# Computed substitutions in a nanobody against a bacterial transcriptional regulator

The target is a transcriptional regulator from Bacteria, possibly one domain of the full protein; the binder is a nanobody (VHH). Every structure and every outcome below is computed, and none has been measured.

Target sequence: MSEKPIPKPTDSELEILQVLWQHGPSTVRFVNDQLSQKREVGYTTTLKILQLMLDKVLVLREDDSKTHVYRAAVREEETQGLLLDRFVDAAFGGSAMKLVMQALGTRSTSSDELAQIRGLLNEIEQQRRSTSNDSSDEPA

Starting nanobody: QVQLQESGGGLVQAGGSLRLSCAASGSISSINLNGWYRQAPGKQREFVAISILSLTLYAGSVKGRFTISRDNAKNTVYLQMNSLEPEDTAVYYCNVLVSGELYWGQGTQVTVSA

Structure prediction before any mutation:
Amino acid sequence: MSEKPIPKPTDSELEILQVLWQHGPSTVRFVNDQLSQKREVGYTTTLKILQLMLDKVLVLREDDSKTHVYRAAVREEETQGLLLDRFVDAAFGGSAMKLVMQALGTRSTSSDELAQIRGLLNEIEQQRRSTSNDSSDEPA
Amino acid sequence: QVQLQESGGGLVQAGGSLRLSCAASGSISSINLNGWYRQAPGKQREFVAISILSLTLYAGSVKGRFTISRDNAKNTVYLQMNSLEPEDTAVYYCNVLVSGELYWGQGTQVTVSA
């Protein structure tokens, strides 16, 4: 089954996704309350962002009541992979091997760390496969 | 645009601690990706710690001694450095990824004396 590319979330969209990953399906008011704990953001702004995310299929909306509940449509792990791939490109010149070698170092690495690193590499590989299939007009 | 300012560096005795701060200003709503790096004289820059959403990774040389964290209410990222060794002497840099662009700080000097 072919996968469509994951839309690249903006920073505001990532902020909302983190609320949804942490707290589960949430109303606009709850999301706005969480965002407002760290900065000024209006309810209308939060609603507008959630509606854009719905259009991009970053979230899904339940329509079973007069109060809309939103849930994340993308997994945190696949989003971490997308962002890590961008970070490797920008910070390590595209060399995921440099990142891995420095993280592993010469010390013992725990089973949990190895599994985490393996999972991240798998996500990067999946993202690059998807990007390569759609890379006909990739900007710099 | 985003500007980053590191602070908290200085001279410290071996075994001591420092907390580096990296304050972001400008067009920023949240810090979701950031890293700390260091460069000793005559050496290549190496990563120290990175944080991507809820994920953190550390260089092997600093595991268990350094802790990366964020305070998104203040748009500030931190590196807590404990049990410092002379080999930790370097200029430390932070970076953040915002709106698909990577921004770097100017760096702060950390010197660990024996």

Both chains are numbered sequentially. The target presents a mostly helical surface. Its apolar part includes L14, W21, L83, L84, F87, L99 and L120, and around these lie charged residues such as D11, E15, E76, R86 and E113. The nanobody places CDR2 across much of the apolar surface: I50 meets F87 and L99, I52 meets L83 and L84, L53 sits among L14, W21 and L83, and L55 and L57 reach L120. CDR1 lies near D11, S12 and E15, while CDR3 approaches F87, A90 and A91. From the framework, F47 packs against F92 and L99, and K63 forms a salt bridge with E113. This design is the first template.

## 1. T56->S/L102->M

T56, in CDR2, only grazes target Q116. L102, in CDR3, packs against F87, A90 and A91. The mutant shortens the first side chain and replaces the second with a more flexible apolar one.

It is predicted to bind about as well as the template, which stays in place. S56 still grazes Q116, and M102 keeps F87 and A90 but loses A91. The likely reason for so small an effect is that methionine preserves the apolar character of the contact.

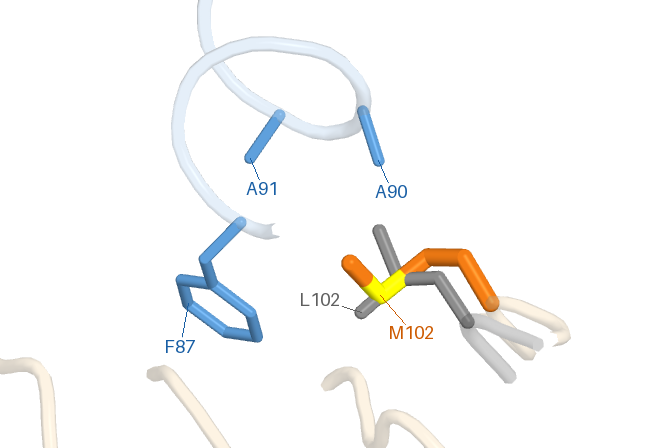
Close-up of L102->M (old side chain gray, new one orange) with target residues F87, A90 and A91 in blue. Here and below, any dashes link polar atoms that lie close in one sampled model; the discussion ignores those that don't recur across predictions.

## 2. I52->M/L55->F/L97->R

I52 and L55 are CDR2 residues, the first packing on Q80, L83 and L84, the second on Q116 and L120. L97, in CDR3, lightly touches D11, R86 and F87. Two substitutions stay apolar; the third introduces a positive charge.

This mutant is a far poorer predicted binder, and the template is unchanged. The model offers no reliable placement for the new side chains. R97 may be repelled by nearby R86, but the three substitutions cannot be separated.

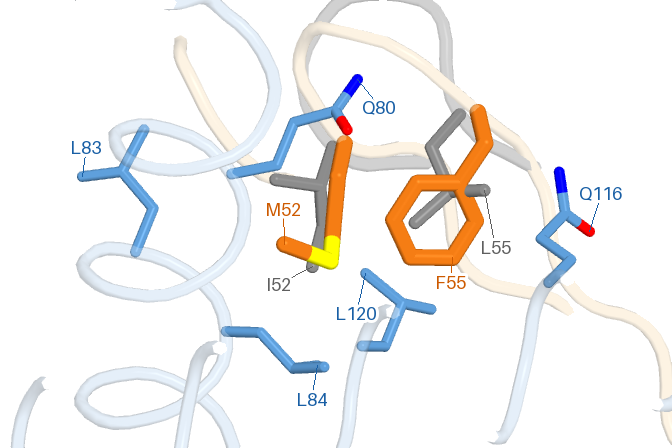
Close-up of I52->M and L55->F, laid onto the earlier design's pose, with target residues Q80, L83, L84, Q116 and L120.

## 3. L57->Y/V98->K

L57, at the end of CDR2, packs on L120. V98, in CDR3, lies at the edge of D11. The substitutions bring in a larger aromatic ring and a positive charge.

Predicted binding is far worse, so the template stands. No trustworthy arrangement emerges for either residue. A lysine near D11 should not be unwelcome on charge alone, so the bulk of Y57 is the more plausible problem, though the pair leaves this unproven.

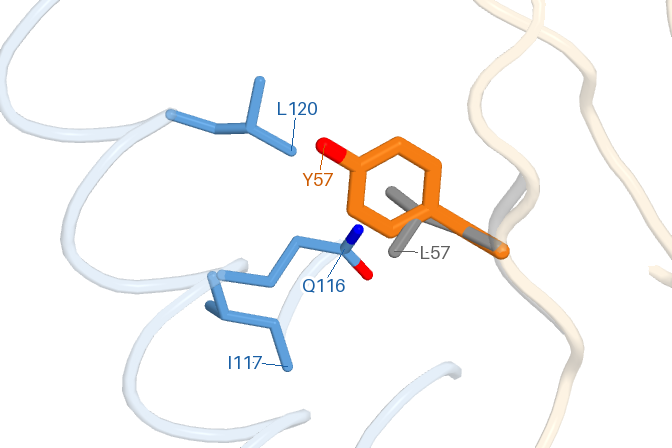
Close-up of L57->Y, laid onto the earlier design's pose, with target residues Q116, I117 and L120.

## 4. I52->K/L53->F/L57->E

All three positions are in CDR2. I52 packs on Q80, L83 and L84; L53 is buried among L14, Q18, W21, T79, Q80 and L83; L57 meets L120. The mutant puts a charge at each end of this stretch and an aromatic ring at position 53.

It is predicted to bind far worse and is not carried forward. The new contacts cannot be read with confidence. Charged K52 and E57 probably suit leucine-rich surroundings badly; the share due to F53 is unknown.

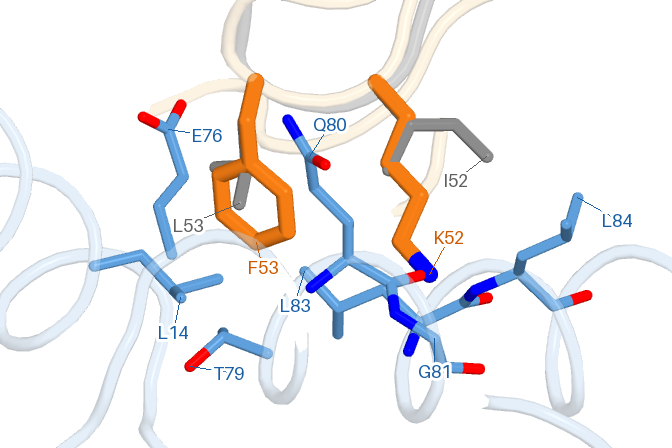
Close-up of L53->F and I52->K, laid onto the earlier design's pose, with target residues L14, E76, T79, Q80, G81, L83 and L84.

## 5. S29->N/I50->H/L53->S

In CDR1, S29 hydrogen-bonds to S12 through its side chain and to R39 through its backbone. In CDR2, I50 packs on F87 and L99, and L53 fills the space between L14, W21 and L83. All three replacements are polar.

A far poorer predicted binder results, and the template holds. Its interface is not modelled clearly enough to list new contacts. The short, polar S53 likely leaves apolar surface unfilled, and H50 may add to the loss.

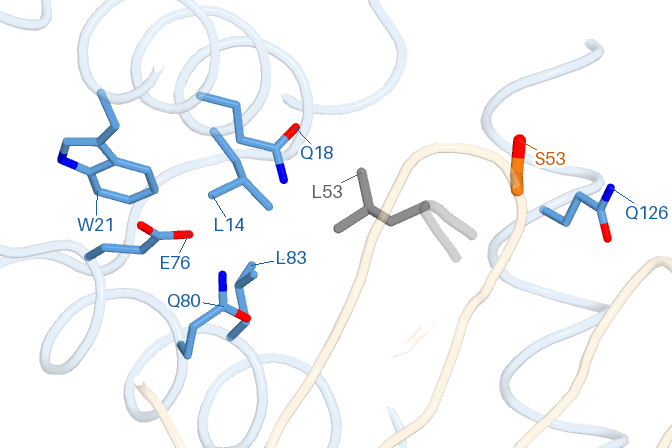
Close-up of L53->S with target residues L14, Q18, W21, E76, Q80, L83 and Q126.

## 6. S30->G/S99->G

S30, in CDR1, packs on E15. S99, in CDR3, hydrogen-bonds to D11 through its backbone. Both side chains are removed.

The mutant matches the template in predicted binding, and the template does not change. G99 keeps the backbone bond to D11, as expected for a bond that needs no side chain. G30 now only brushes E15, and N32 loses its bond to the backbone of D11. These losses appear to cost little here.

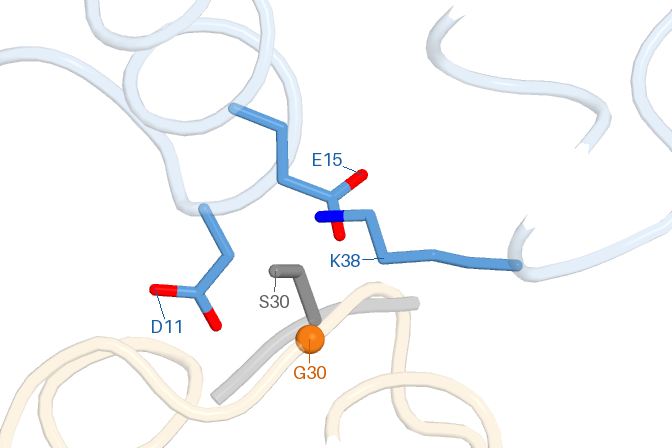
Close-up of S30->G with target residues D11, E15 and K38.

## 7. N32->R/L53->K

N32, in CDR1, bonds through its side chain to the backbone of D11 and to Q18, and also packs on L14. L53 is the CDR2 leucine among L14, W21 and L83. Both positions receive long, positively charged side chains.

Predicted binding drops far below that of the template, which is retained. Neither new residue settles into a dependable position. A charged K53 in an apolar pocket is the likelier fault, since R32 would sit near acidic D11 and E15, but no variant here isolates it.

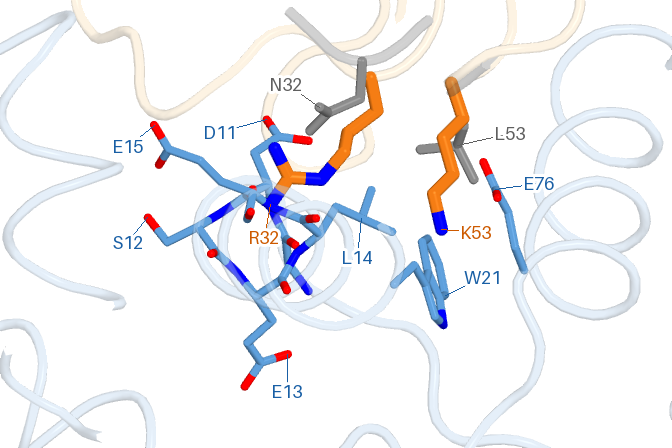
Close-up of L53->K and N32->R, laid onto the earlier design's pose, with target residues T10, D11, S12, E13, L14, E15, W21 and E76.

## 8. I52->L/N95->D

I52 packs on Q80, L83 and L84 from CDR2; N95 packs on F87 from CDR3. One substitution merely changes the shape of an apolar side chain, while the other adds a negative charge.

The mutant is predicted to bind worse, and the template remains. L52 keeps L83 and L84 but loses Q80, D95 still packs on F87, and the backbone bond from S54 to E76 disappears. These modest changes do not fully explain the decline.

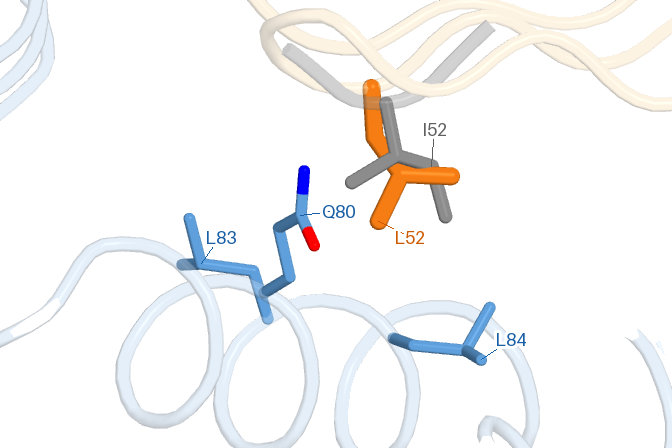
Close-up of I52->L with target residues Q80, L83 and L84.

## 9. S29->W/G35->I

S29 bonds to S12 and, through its backbone, to R39. G35, at the end of CDR1, lies close to F87 with little contact. Both small residues become large apolar ones.

This is a poorer predicted binder, and the template is kept. The positions of W29 and I35 are uncertain. Added bulk where the template has almost none is a reasonable explanation, but either substitution could be responsible.

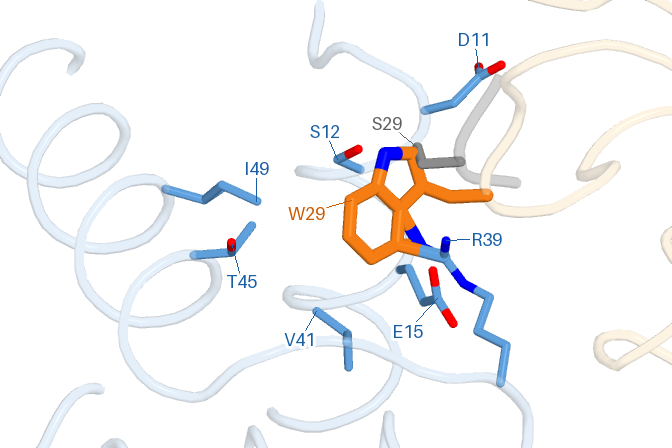
Close-up of S29->W with target residues D11, S12, E15, R39, V41, T45 and I49.

## 10. L53->I/L57->Y

L53 again packs on L14, Q18, W21, T79, Q80 and L83, and L57 on L120. The first substitution keeps the apolar character and size; the second brings back the tyrosine of the third mutant.

The pair is predicted to bind far worse, leaving the template as it was. No firm contacts can be assigned. Y57 now appears in two failing mutants, which makes its bulk a suspect without clearing I53.

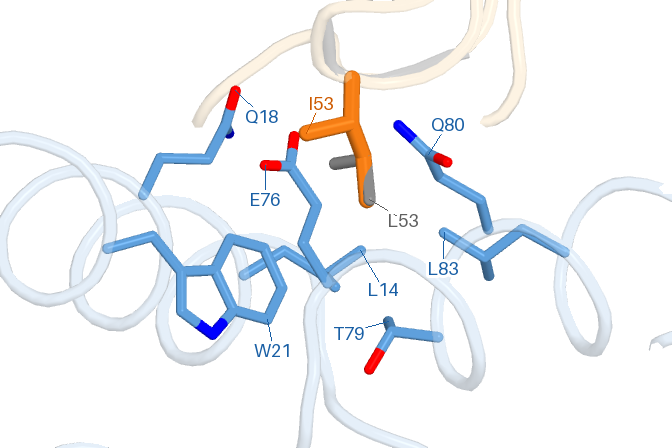
Close-up of L53->I, laid onto the earlier design's pose, with target residues L14, Q18, W21, E76, T79, Q80 and L83.

## 11. L53->I/A59->Y

The same isoleucine is combined with a different partner. A59, late in CDR2, barely reaches Q102 and A103, and tyrosine offers it a much larger surface.

Predicted binding is about equal to the template's, so nothing is carried forward. I53 keeps Q18, W21, Q80 and L83 but loses L14 and T79. Y59 packs on Q102, and L97 gains F87, while S29, N32 and F47 each lose a hydrogen bond. Gains and losses may roughly cancel. Isoleucine at 53 is evidently tolerable in this setting, which deepens suspicion of Y57.

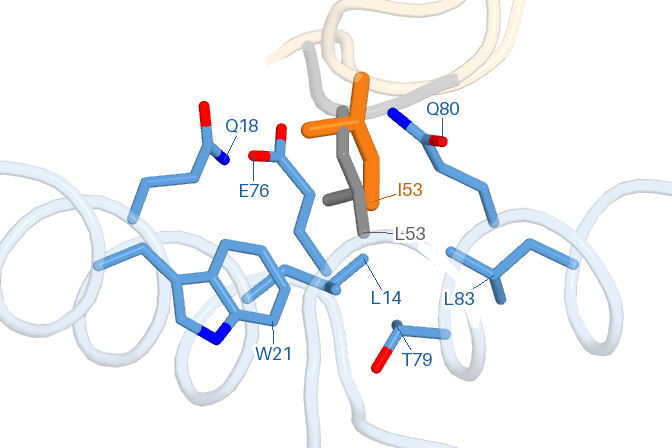
Close-up of L53->I with target residues L14, Q18, W21, E76, T79, Q80 and L83.

## 12. S29->V/L33->V/Y58->L

S29 carries the bonds to S12 and R39, L33 packs on L83 and F87 from CDR1, and Y58 in CDR2 just touches A103. All three become aliphatic residues of modest size.

The mutant is a better predicted binder and becomes the new template. V29 packs on S12 without the former hydrogen bonds, V33 keeps both of its partners, and L58 still only touches A103. N32 also loses its bond to the backbone of D11. The listed contacts do not explain the gain, and it cannot be assigned to one substitution.

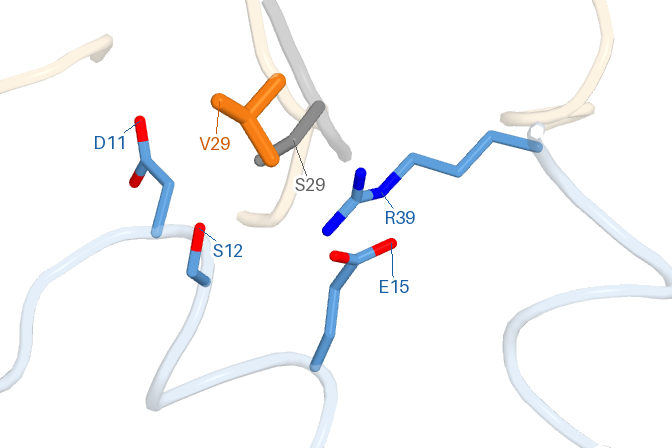
Close-up of S29->V with target residues D11, S12, E15 and R39.

## 13. N32->H/L58->Y

In the current template, N32 packs on L14 and bonds to Q18. L58 grazes A103, and its substitution restores the original tyrosine.

Predicted binding improves again, and this mutant becomes the template. H32 packs on D11, L14 and E15, bonds to the backbone of D11 and keeps its bond to Q18. Y58 still makes only slight contact with A103. The larger, polar ring of histidine probably helps by covering more of this mixed surface, although Y58 may contribute.

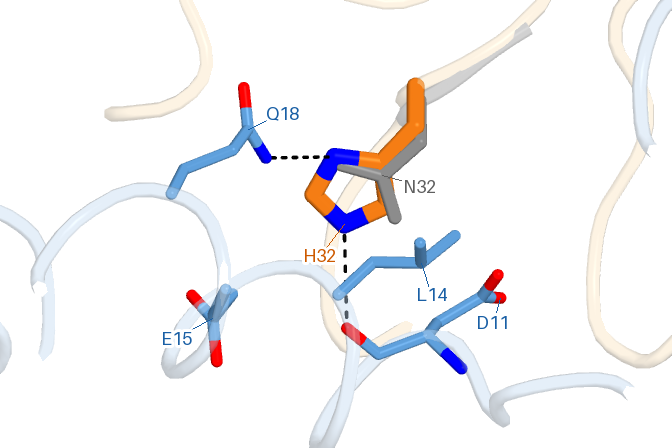
Close-up of N32->H with target residues D11, L14, E15 and Q18.

## 14. G35->V/L55->E/S99->A

G35 lies beside F87, L55 packs on Q116 and L120, and S99 bonds to D11 through its backbone. The substitutions add bulk, a negative charge and a small apolar side chain, respectively.

The result is a far poorer predicted binder, and the template stays. V35 packs on F87, and A99 keeps the backbone bond. E55 bonds to Q116 and packs on Q80 but loses L120. Elsewhere T56 gains a backbone bond to Q116, while V33 loses F87, F47 loses F92 and G60 loses Q102. Exchanging an apolar contact for a charge at 55 is a likely contributor, not an isolated cause.

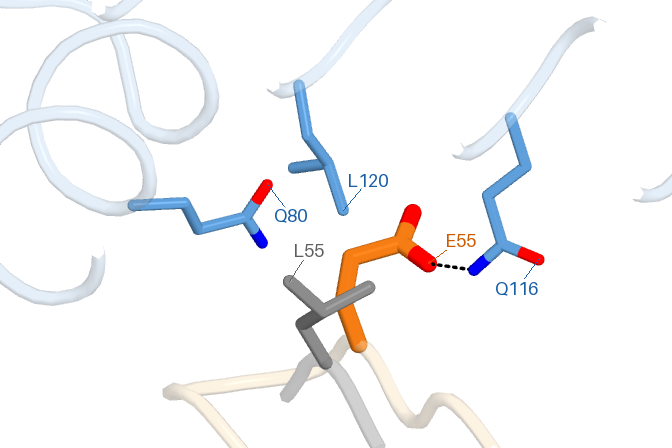
Close-up of L55->E with target residues Q80, Q116 and L120.

## 15. G35->R/G100->V

G35 is once more the small residue near F87. G100, in CDR3, lightly touches R86. One glycine becomes a long, charged residue and the other a branched apolar one.

The mutant is predicted to bind far worse, and the template is retained. Neither side chain has a well-defined place. The size and charge of R35 beside F87 may be disruptive; V100 offers nothing to complement the charge of R86.

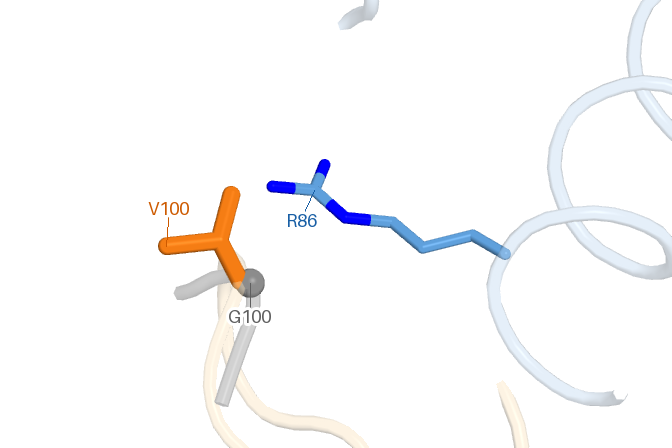
Close-up of G100->V, laid onto the earlier design's pose, with target residue R86.

## 16. I50->V/L53->G

I50 packs on F87 and L99, and L53 on Q18, W21, T79, Q80 and L83. Valine trims the first side chain slightly; glycine removes the second entirely.

Predicted binding is far worse, and the template does not move. The model gives no secure picture of the altered contacts. Losing the whole apolar side chain at 53 is the more likely cause, given how much surface it covers, but V50 cannot be excluded.

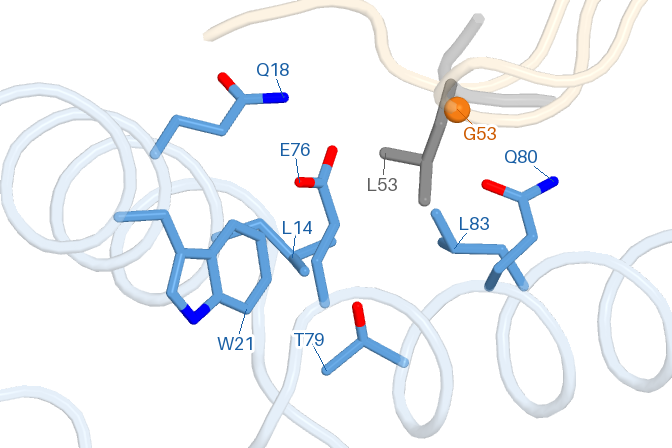
Close-up of L53->G with target residues L14, Q18, W21, E76, T79, Q80 and L83.

## 17. L57->I/G100->D

In this template L57 packs on L99 and A103, and G100 again sits lightly against R86. The mutant exchanges one aliphatic residue for another and gives CDR3 a negative charge.

It is a better predicted binder and replaces the template. D100 packs on K8 and R86, forms salt bridges with both, and bonds to R86 through its backbone. I57 makes only light contact with A103 and L120. The opposite charges offer a plausible reason for the gain, though the substitutions are not tested separately.

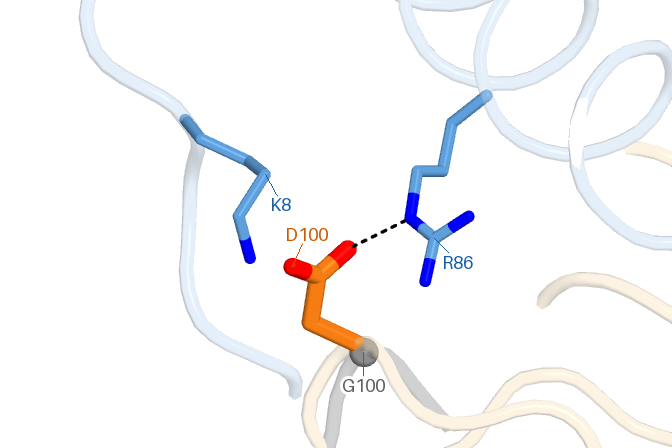
Close-up of G100->D with target residues K8 and R86.

## The final design and what the target favors

The last mutant is the overall best, and it is predicted to bind far better than the starting nanobody. It differs from the start by S29->V, N32->H, L33->V, L57->I and G100->D.

Final nanobody: QVQLQESGGGLVQAGGSLRLSCAASGSIVSIHVNGWYRQAPGKQREFVAISILSLTIYAGSVKGRFTISRDNAKNTVYLQMNSLEPEDTAVYYCNVLVSDELYWGQGTQVTVSA

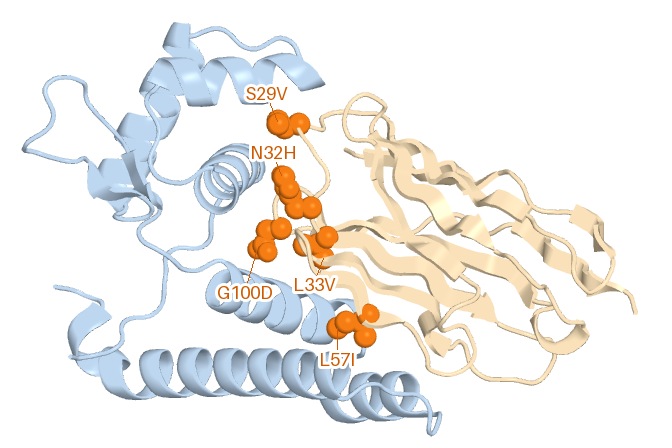
The whole final complex, target pale blue and binder pale orange, with side chains that differ from the start as orange spheres.

The predictions favor an apolar CDR2 core. Position 53 wants a leucine-sized aliphatic side chain: leucine remains in the best design and isoleucine is tolerated once, while every mutant with phenylalanine, serine, lysine or glycine there fares far worse, always alongside other changes. I50, I52 and L55 are best kept as they are, since no mutant altering them improves. At 57, isoleucine is compatible with a gain, whereas tyrosine and glutamate appear only in large losses.

Around this core, polarity should match the target. Histidine at 32 suits the mixed surface of D11, L14, E15 and Q18, and aspartate at 100 suits the positive K8 and R86. K63 keeps its salt bridge with E113 in the final model. Valine is acceptable at 29 and 33. At 99 the backbone makes the bond to D11, so the side chain matters less to that contact.

What to avoid is charge facing the leucines, lost volume at 53, and bulk at 35, where isoleucine, valine and arginine all occur in weaker predicted binders. Because most substitutions are tested in combination, these remain preferences to examine one at a time, not settled rules.